Target: Type V toxin-antitoxin system endoribonuclease antitoxin GhoS, from Herbaspirillum (possibly one domain of the full protein): MNESYLVRVELHDAQWSHYETLHQQMARAGFSRAIRGDDGNLYQLPDATYTVQDSPASLQTVQNAAEAAARATGRKYGLISSNFKSASWNGLPIVPRSQRAA

Starting binder, a nanobody numbered straight along the chain shown: QVQLVESGGGLVQAGGTLKLSCAASGSLSGIYDMAWYRQAPGKQRELVASIRILLGANYADSVKGRFTISKDNAENTLYLRMNSLKPEDTAVYYCKAEDSFGGREYSYWGQGTQVTVSS

The two are predicted to dock like this:
């Protein structure tokens, strides 16, 4: 069965450029910085928070991919990966269709 | 830095089955996307199937339900199982890997394996 996952990454002693690398590497692995709601809209997640929804991957595979992205920054890091069946949020902006690729 | 070697091609009658293999060697730590392409004589190379580590498999419409892409991480080998083969599947099949090392994109191609489907 496919599952959805949420990942939060914190880079230690990092600058904006290290987070830019993190975002690029996470995106290339298939992670998104947004979460799709039941209404079909995409909502932008908080900083350095990522999802992959309806994934065939195991939690371990998701964790390994996220760690590879974090290691590419060259910085020490902490991260957590979790599956989820439901999620709730408030105060997240909707990603406009013209900005979905960002 | 990555070498790809395809095998498993050959001559098969329509309706038959083949299993292609693509053995990968070298540094694979940044490879998130592998795929099979094919090129028939006089035609442009086209995507057949791809597999992404987190997003799974994707297929060209012409092969959906007949072909299955898979990857064996322990052997670093990509597979394409081709069922219900048709003469239109005749082509040279190529393995591709895309690597994202150090923020740079690298594409690697194999040399290809011939698949010929006779009616």
């Amino acid at each position: 069965m496919n599952e959805s996952y949420l990942v939060r990454v914190e880079l230690h002693d990092a600058q904006w450029s290290h987070y830019e690398t993190l975002h690029q590497q996470m995106a290339r692995a298939g992670f998104s910085r947004a979460i799709r709601g039941d209404d079909g809209n995409l909502y932008q997640l908080p900083d350095a928070t990522y999802t992959v929804q309806d994934s065939p991957a195991s939690l371990q595979t998701v964790q390994n991919a996220a760690e590879a992205a974090a290691r590419a920054t060259g910085r020490k890091y902490g991260l957590i990966s979790s599956n989820f069946k439901s999620a709730s949020w408030n105060g997240l902006p909707i990603v406009p269709r013209s900005q979905r690729a960002a | 830095q990555v070498q790809l070697v395809e095998s498993g091609g050959g001559l098969v009658q329509a309706g038959g089955t083949l299993k292609l293999s693509c053995a990968a060697s070298g540094s694979l730590s940044g490879i998130y996307d592998m795929a099979w392409y094919r090129q028939a004589p006089g035609k442009q190379r086209e995507l057949v199937a791809s597999i992404r580590i987190l997003l799974g498999a994707n297929y060209a419409d012409s092969v959906k339900g007949r072909f299955t892409i898979s990857k064996d991480n322990a052997e670093n080998t990509l597979y394409l199982r081709m069922n219900s083969l048709k003469p239109e599947d005749t082509a040279v099949y190529y393995c591709k890997a895309e690597d994202s090392f150090g923020g740079r994109e690298y594409s690697y191609w194999g040399q290809g394996t011939q698949v010929t489907v006779s009616s």

Every structure and every binding effect described here is computed, not measured, and any of them may turn out to be mistaken.

## Leu55Gly

What happens when Leu55, in the binder's CDR2 loop, is cut back to glycine, which has no side chain at all?

Result: The modelled interaction gets weaker, and the starting design stays the running best. In that design, Leu55 lies against Gly30 of the target. With Gly55 the prediction no longer settles on a reliable placement of the binder, so no replacement contact can be read. A likely reason is the loss of the hydrophobic surface that leucine offers to Gly30.

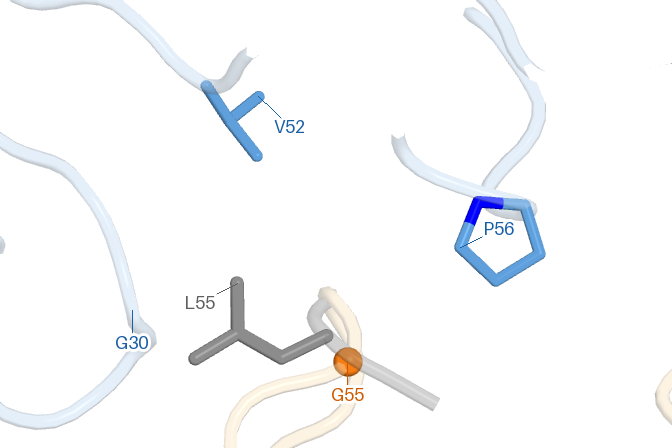
Close-up of Leu55Gly, with the old side chain in gray, the new one in orange and target residues Gly30, Val52 and Pro56 in blue. Dashes in these pictures mark polar contacts in a single prediction; the text counts only contacts that most of the models share.

## Leu55Pro

Can proline, which is still nonpolar but smaller and more rigid, take the place of Leu55 in CDR2?

Result: It gives a weaker modelled interaction than the running best, so Leu55 is kept. The contact at stake is again the one between leucine and the target's Gly30. The model offers no dependable position for the Pro55 variant, and the fate of that contact is unknown. Proline's smaller side chain probably covers Gly30 less well, though its rigidity could also disturb the loop.

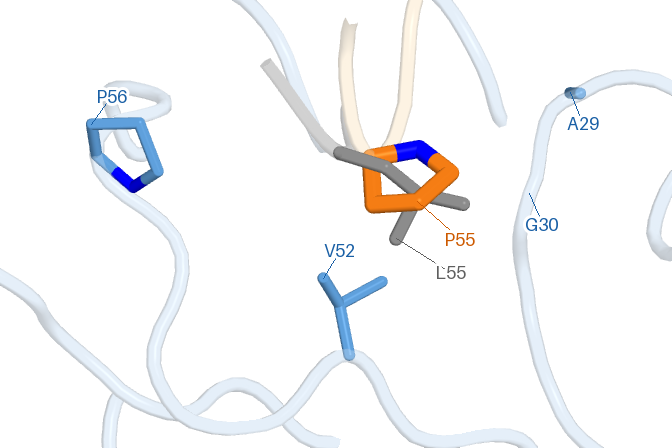
Close-up of Leu55Pro, with target residues Ala29, Gly30, Val52 and Pro56.

## Leu54Trp

Next door in CDR2 sits Leu54. Does a much larger, aromatic tryptophan serve better there?

Result: No, the modelled interaction gets much weaker, and the mutation is dropped. Leu54 is a busy residue in the running best: its side chain nestles among Ala29, Phe31, Val62 and Ala65 of the target, while its backbone hydrogen-bonds to the target's Ser55. Once Trp54 is in place, the binder can't be positioned with any confidence. Tryptophan is hydrophobic too, so the trouble is more likely its size than its polarity.

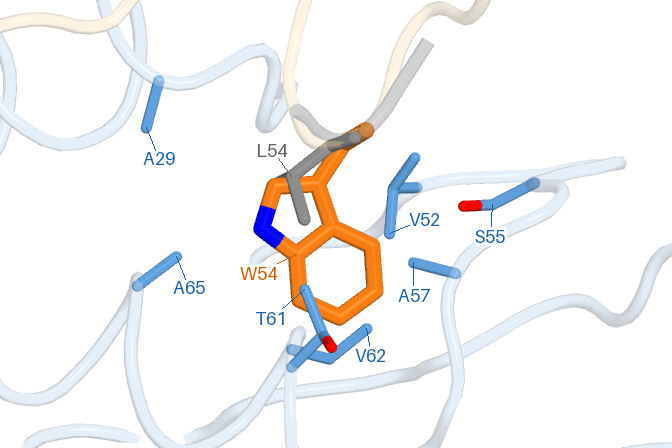
Close-up of Leu54Trp, the variant laid onto the earlier design's pose, with target residues Ala29, Val52, Ser55, Ala57, Thr61, Val62 and Ala65.

## Arg52Trp

Arg52 is also in CDR2, and it is long and positively charged. What if it becomes tryptophan, which is bulky, aromatic and uncharged?

Result: The modelled interaction gets weaker, and Arg52 remains. Its side chain hydrogen-bonds to the backbone of the target's Arg28 in the running best. For the Trp52 variant, the predicted arrangement is too uncertain to show whether anything takes over that role. Tryptophan is mostly hydrophobic, which probably makes it a poor stand-in for arginine's polar link.

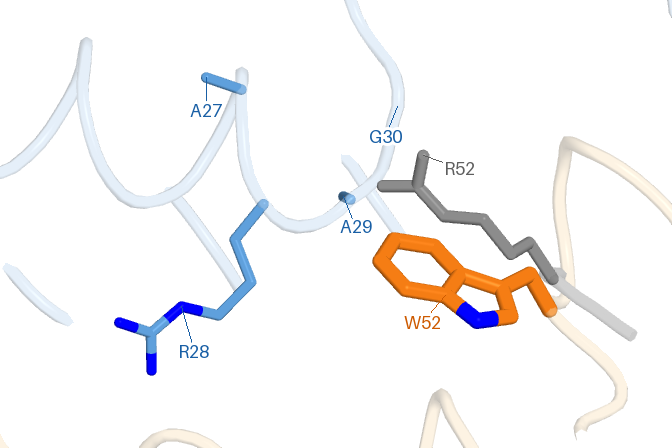
Close-up of Arg52Trp, with target residues Ala27, Arg28, Ala29 and Gly30.

## Leu55Asp

Back at position 55, how does a short, negatively charged aspartate compare with leucine?

Result: The variant falls behind the running best, with a weaker modelled interaction. Leucine's packing against the target's Gly30 is what the mutation puts at risk, and no trustworthy pose emerges to show what Asp55 does instead. The likely problem is that a charged group replaces a hydrophobic one where the neighbor, Gly30, has no side chain to pair with it.

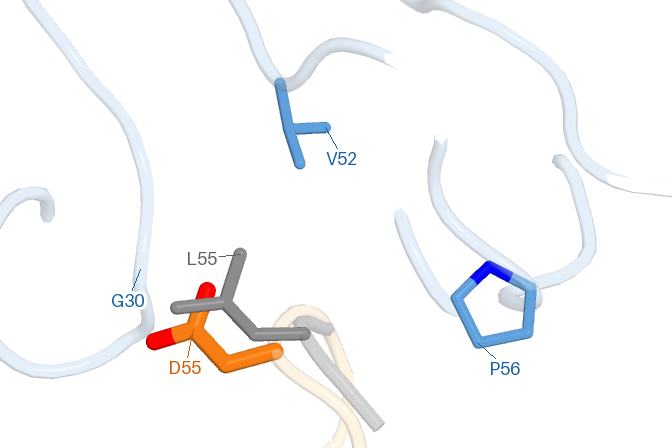
Close-up of Leu55Asp in the starting design, with target residues Gly30, Val52 and Pro56.

## Leu55Lys

Does a long side chain with a positive charge do the job at position 55? Lysine offers reach as well as the opposite charge to aspartate.

Result: The modelled interaction gets weaker here as well, so the running best still carries Leu55. Before the change, leucine rests on Gly30 of the target. Afterward, the binder's placement is too doubtful for any contact of Lys55 to be trusted. Length alone does not seem to be enough; the charge at lysine's tip probably suits this spot less than leucine's wholly hydrophobic side chain.

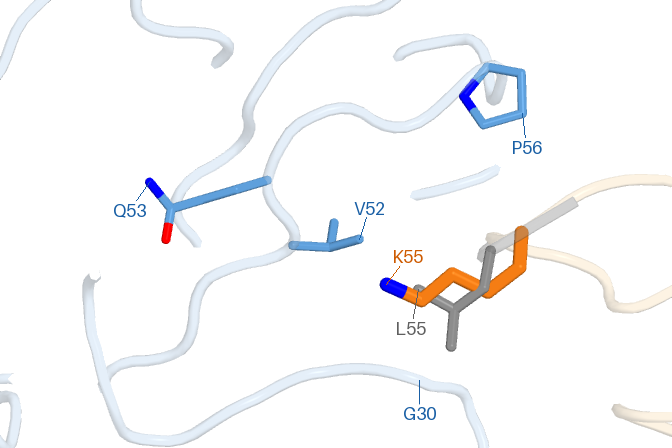
Close-up of Leu55Lys, with target residues Gly30, Val52, Gln53 and Pro56.

## Leu55Val

Valine is a milder change at position 55: it stays hydrophobic and is only a little smaller than leucine. Is it close enough?

Result: Apparently not, since the modelled interaction gets weaker and valine is not carried forward. The contact with the target's Gly30 belongs to leucine, and the model does not place the Val55 variant clearly enough to say whether any of it survives. Because valine keeps the hydrophobic character, the inference is that leucine's extra size matters here too.

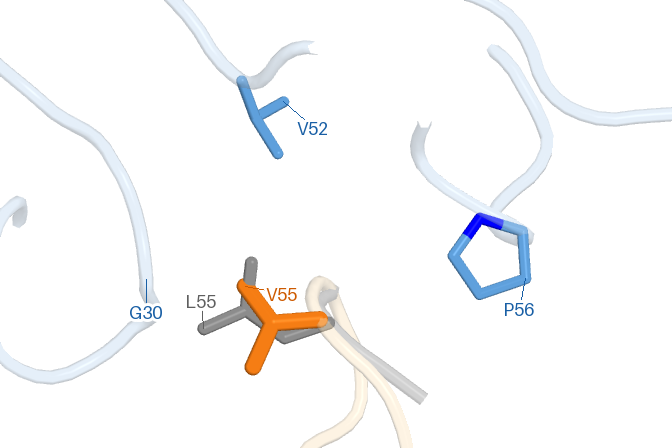
Close-up of Leu55Val, with target residues Gly30, Val52 and Pro56.

## Gly56Arg

The binder's Gly56 follows Leu55 in CDR2 and has no side chain. What does a large, positively charged arginine do in its place?

Result: It makes the modelled interaction weaker, and the running best keeps its glycine. Gly56 has only a slight contact with Pro56 of the target, so there is little to lose directly. Even so, the Arg56 variant has no well-defined predicted pose. One plausible reason is that arginine's bulk is hard to fit where the binder had only a glycine.

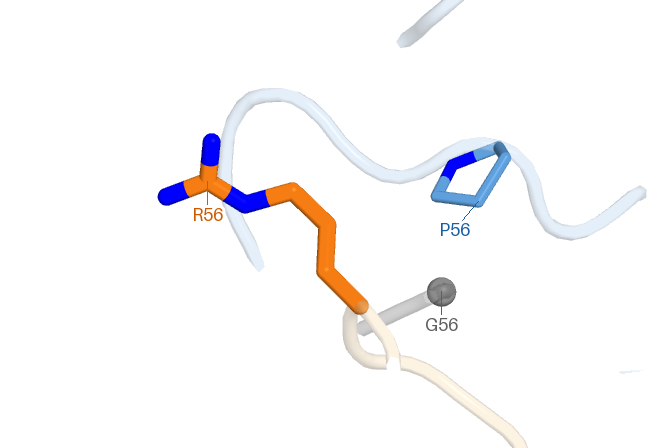
Close-up of Gly56Arg on the binder, with target residue Pro56.

## Leu55Ser

What about serine at position 55, which is small and polar but carries no charge?

Result: The modelled interaction gets weaker once more, and leucine stays. Its contact with the target's Gly30 is again the known starting point, while the position of the Ser55 variant remains unresolved. Serine is both smaller and more polar than leucine, and either difference could reduce the hydrophobic cover over Gly30.

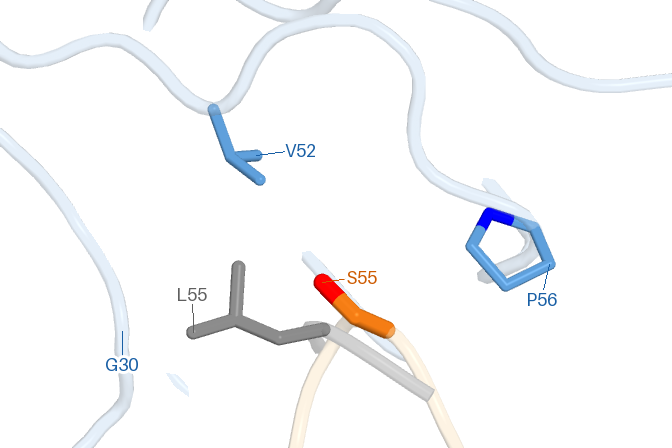
Close-up of Leu55Ser, with target residues Gly30, Val52 and Pro56.

## Ser100Ile

Attention moves to CDR3, where Ser100 is small and polar. How does a larger, fully hydrophobic isoleucine behave there?

Result: The modelled interaction gets stronger, and Ser100Ile becomes part of the running best. The contacts change in kind. Ser100 hydrogen-bonds to Gln25 and Arg28 of the target; Ile100 instead lies against Arg28 and Ala29, and its backbone hydrogen-bonds to Arg28. The gain probably comes from hydrophobic contact with Ala29 and the nonpolar part of Arg28, which seems to outweigh the lost polar link to Gln25.

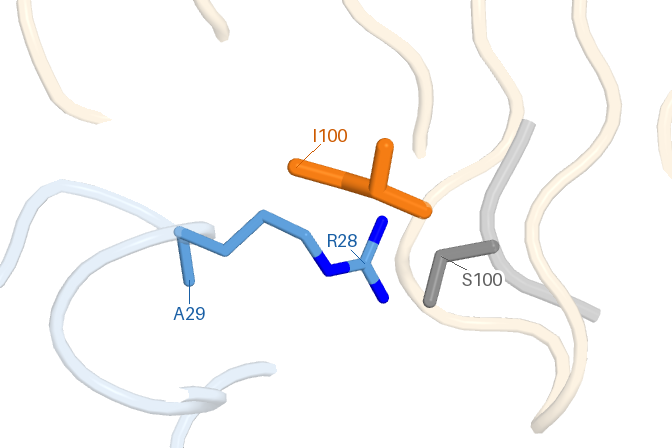
Close-up of Ser100Ile, the old binder laid onto the new pose, with target residues Arg28 and Ala29.

## Leu55Asp alongside Ile100

With Ile100 now in the binder, how does aspartate at position 55 of CDR2 fare?

Result: The modelled interaction gets much weaker than that of the running best, and Leu55 is retained. Leucine still contacts the target's Gly30 in the Ile100 design, whereas the variant with Asp55 has no pose that can be relied on. The earlier inference still fits: a negative charge is a poor substitute for a hydrophobic side chain facing Gly30. Ile100 does not rescue the change.

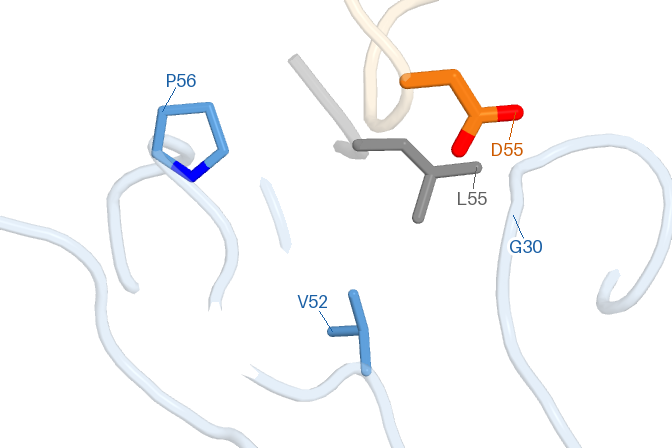
Close-up of Leu55Asp in the design carrying Ile100, with target residues Gly30, Val52 and Pro56.

## Phe101Val

Beside Ile100 in CDR3 is Phe101, a large aromatic residue. Can the smaller, nonaromatic valine replace it?

Result: The modelled interaction gets much weaker, so phenylalanine is kept. In the running best, Phe101 covers Ala65 and Ala68 on a target helix. The prediction loses its firm placement of the binder when Val101 is introduced. Valine is still hydrophobic, which points to phenylalanine's greater size or its aromatic ring as the feature that is missed.

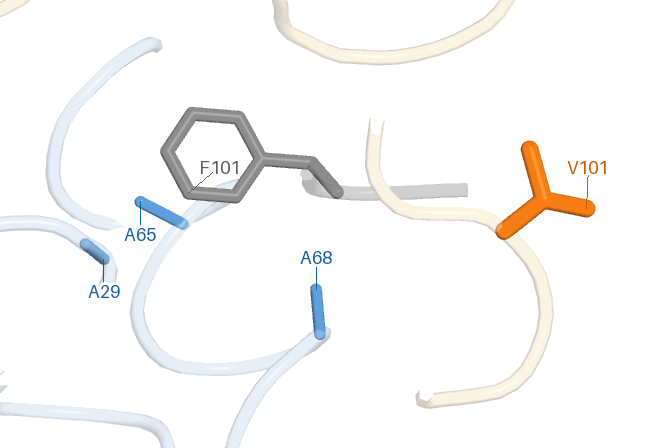
Close-up of Phe101Val, the variant laid onto the earlier design's pose, with target residues Ala29, Ala65 and Ala68.

## Ile31Phe

In CDR1, Ile31 is a medium-sized hydrophobic residue. Does a larger aromatic one, phenylalanine, improve on it?

Result: Much weaker is the verdict on the modelled interaction, and Ile31 stays for now. It sits against Asn64 of the target in the running best, but the Phe31 variant cannot be docked with confidence, leaving its own contacts unknown. Phenylalanine's added bulk may be more than this edge of the interface accommodates.

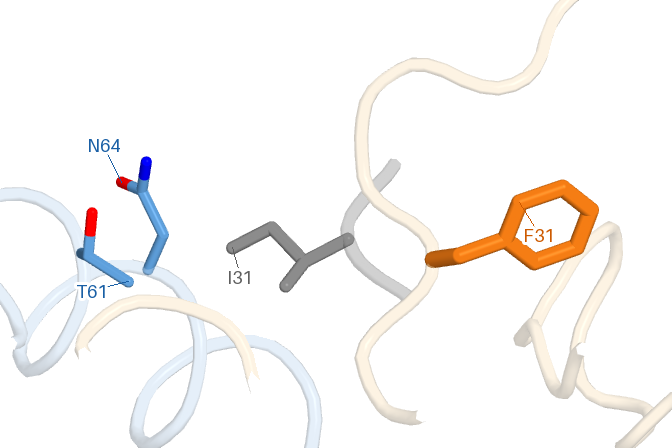
Close-up of Ile31Phe, the variant laid onto the earlier design's pose, with target residues Thr61 and Asn64.

## Glu105Tyr

Glu105 lies toward the end of CDR3 and is negatively charged. What changes when it becomes tyrosine, which is larger, aromatic and neutral?

Result: The modelled interaction stays about the same, and the mutation is not carried forward. Glu105 only grazes the target's Arg28 in the running best, whereas Tyr105 lies more fully against it. Elsewhere, the binder's Glu98 gains a salt bridge with Arg28, while Ile100 loses its backbone hydrogen bond to that same residue. These gains and losses may roughly cancel.

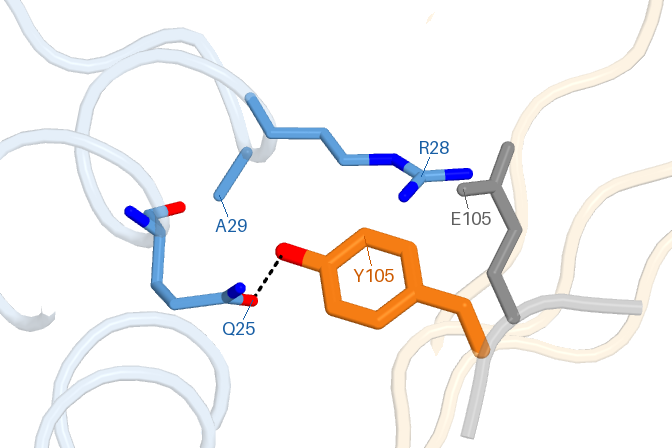
Close-up of Glu105Tyr, with target residues Gln25, Arg28 and Ala29.

## Phe101Asn

If position 101 in CDR3 is given asparagine, which is small and polar, how does it compare with phenylalanine?

Result: The variant's modelled interaction gets much weaker, and Phe101 holds its place in the running best. What it provides there is cover over the target's Ala65 and Ala68. No secure pose is predicted with Asn101, so any new contact is a matter of guesswork. A polar side chain probably suits these two small hydrophobic alanines poorly, and asparagine also lacks phenylalanine's size.

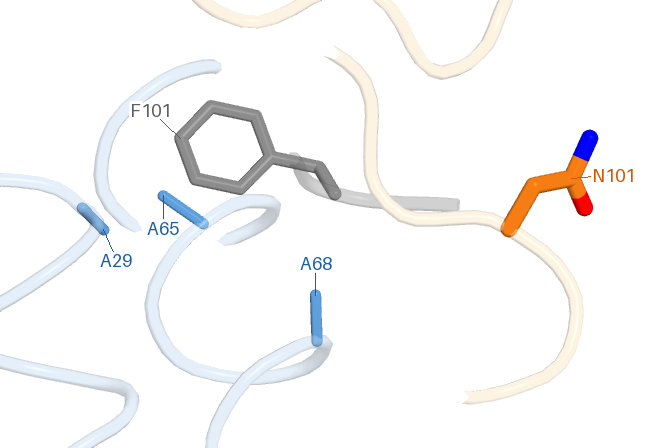
Close-up of Phe101Asn, the variant laid onto the earlier design's pose, with target residues Ala29, Ala65 and Ala68.

## Leu54Pro

Position 54 in CDR2 comes up again, this time with proline. Does a compact, rigid residue work where leucine sits?

Result: The modelled interaction gets much weaker, and the running best keeps Leu54. That leucine reaches Ala29, Phe31, Val62 and Ala65 of the target and also hydrogen-bonds to Ser55 through its backbone. None of this can be confirmed for Pro54, whose pose is not predicted reliably. Proline is nonpolar but smaller, so it probably fills the hydrophobic site less completely.

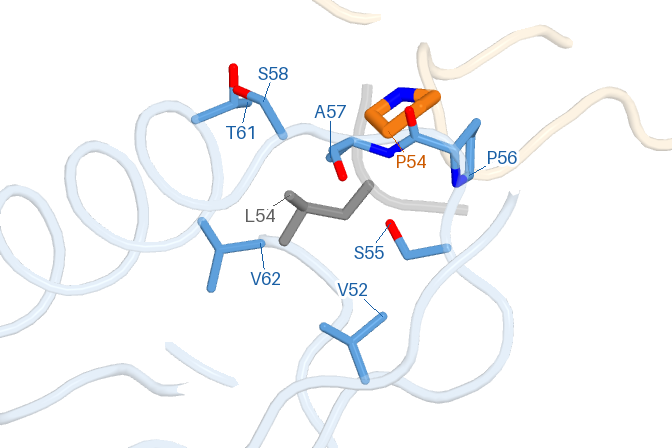
Close-up of Leu54Pro, the variant laid onto the earlier design's pose, with target residues Val52, Ser55, Pro56, Ala57, Ser58, Thr61 and Val62.

## Ile31Leu

Leucine has the same size and hydrophobic character as isoleucine but a different shape. What does it do at position 31 in CDR1?

Result: The modelled interaction gets stronger, and Leu31 joins Ile100 in the running best. The contacts do not explain why. Ile31 rests against the target's Asn64, yet Leu31 has no lasting contact with the target, and Ile100 also loses its backbone hydrogen bond to Arg28. The improvement is therefore best taken as a computed result without a clear cause.

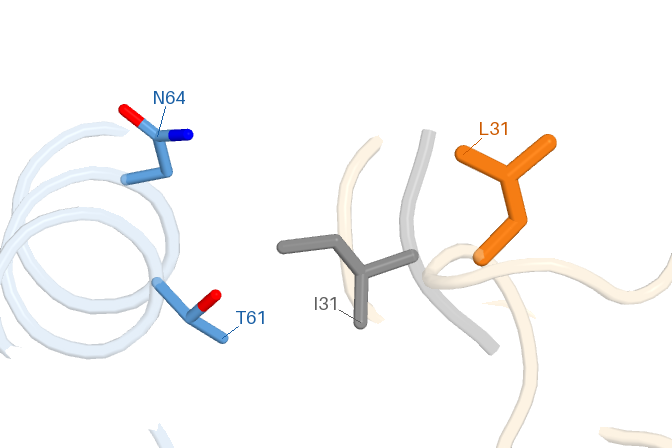
Close-up of Ile31Leu, with target residues Thr61 and Asn64.

## Asp33Asn

Also in CDR1, Asp33 carries a negative charge. Does asparagine, nearly the same size but neutral, work as well?

Result: The modelled interaction gets much weaker, and Asp33 is kept. Its contact with Arg28 of the target is only slight in the running best, and the Asn33 variant has no convincing predicted pose. Since the two side chains are so alike in size, the lost negative charge near the positively charged Arg28 is the likeliest reason.

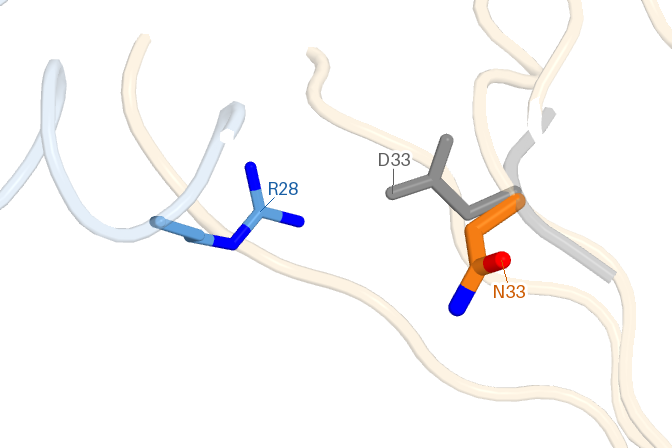
Close-up of Asp33Asn, the variant laid onto the earlier design's pose, with target residue Arg28.

## Ala57Thr

The binder's Ala57, in CDR2, is small and nonpolar. What follows from replacing it with threonine, which is larger and has a hydroxyl group?

Result: The modelled interaction gets stronger, and Thr57 is added to the running best. Neither Ala57 nor Thr57 has a steady contact with the target, so any benefit must be indirect. The one recorded change lies in CDR3, where the binder's Glu98 now rests against the target's Arg28. That pairing of opposite charges may help, but how position 57 would bring it about is unclear.

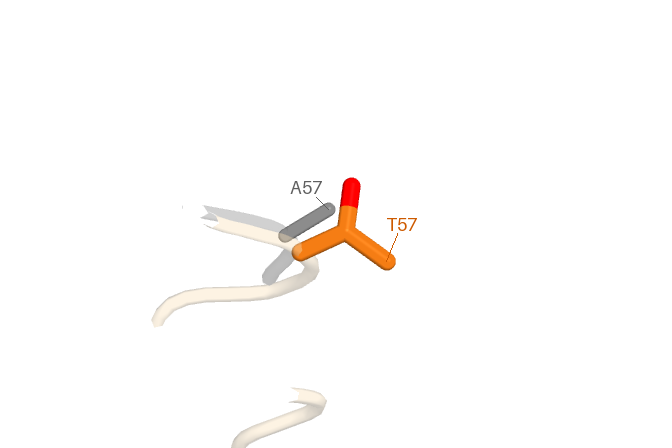
Close-up of Ala57Thr on the binder, where no target residue is close enough to be drawn.

## The overall best

Which design comes out on top, and how does it differ from the start?

Result: The best design is the last running best, which carries Ile31Leu, Ala57Thr and Ser100Ile. Its modelled interaction is much stronger than that of the starting nanobody, and its predicted interface is moderately confident. Arg28 of the target is now met by Glu98, through a salt bridge, by the backbone of Asp99, by the side chain of Arg52 through the target's backbone, and by Glu105.

Final design: QVQLVESGGGLVQAGGTLKLSCAASGSLSGLYDMAWYRQAPGKQRELVASIRILLGTNYADSVKGRFTISKDNAENTLYLRMNSLKPEDTAVYYCKAEDIFGGREYSYWGQGTQVTVSS

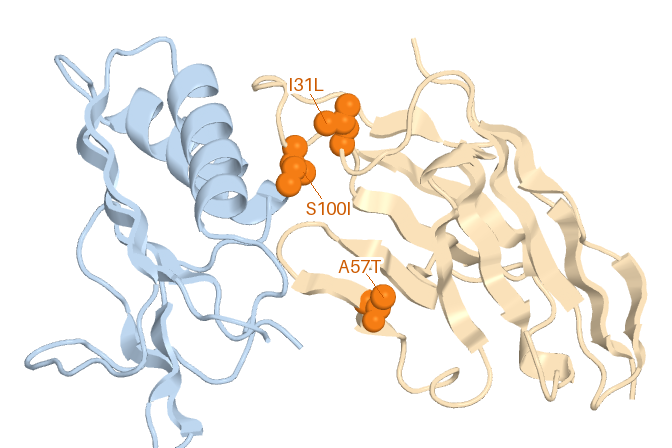
The whole final complex, with the target in pale blue, the binder in pale orange, and the side chains that differ from the start shown as orange spheres.

## What this target wants from a binder

Which positions carry the interface, and what does each one need?

The predictions favor a CDR2 loop with leucine at both 54 and 55. Leu54 fills a hydrophobic site formed by the target's Ala29, Phe31, Val62 and Ala65, and both the larger tryptophan and the smaller proline do much worse there. Leu55 covers Gly30, and none of the smaller, polar or charged replacements matches it. Arg52 is best kept for its link to the backbone of Arg28, although only tryptophan has been tried in its place. Gly56 is best left without a bulky, charged side chain.

In CDR3, a hydrophobic isoleucine at 100 is favored over serine, next to Ala29. Phe101 should stay large and aromatic, since both valine and asparagine weaken the modelled interaction badly. The target's Arg28 appears to welcome negative charge: Glu98 pairs with it in the final design, and neutralizing Asp33 is costly. Position 105 is more tolerant, as glutamate and tyrosine come out about equal.

Two lessons deserve more caution. At position 31, leucine is favored over isoleucine and phenylalanine is disfavored, but the contacts do not show why leucine helps. Threonine at 57 is also favored without touching the target steadily. What the predictions advise against is clearer: shrinking or charging the hydrophobic residues at the center, or overfilling the site that Leu54 occupies.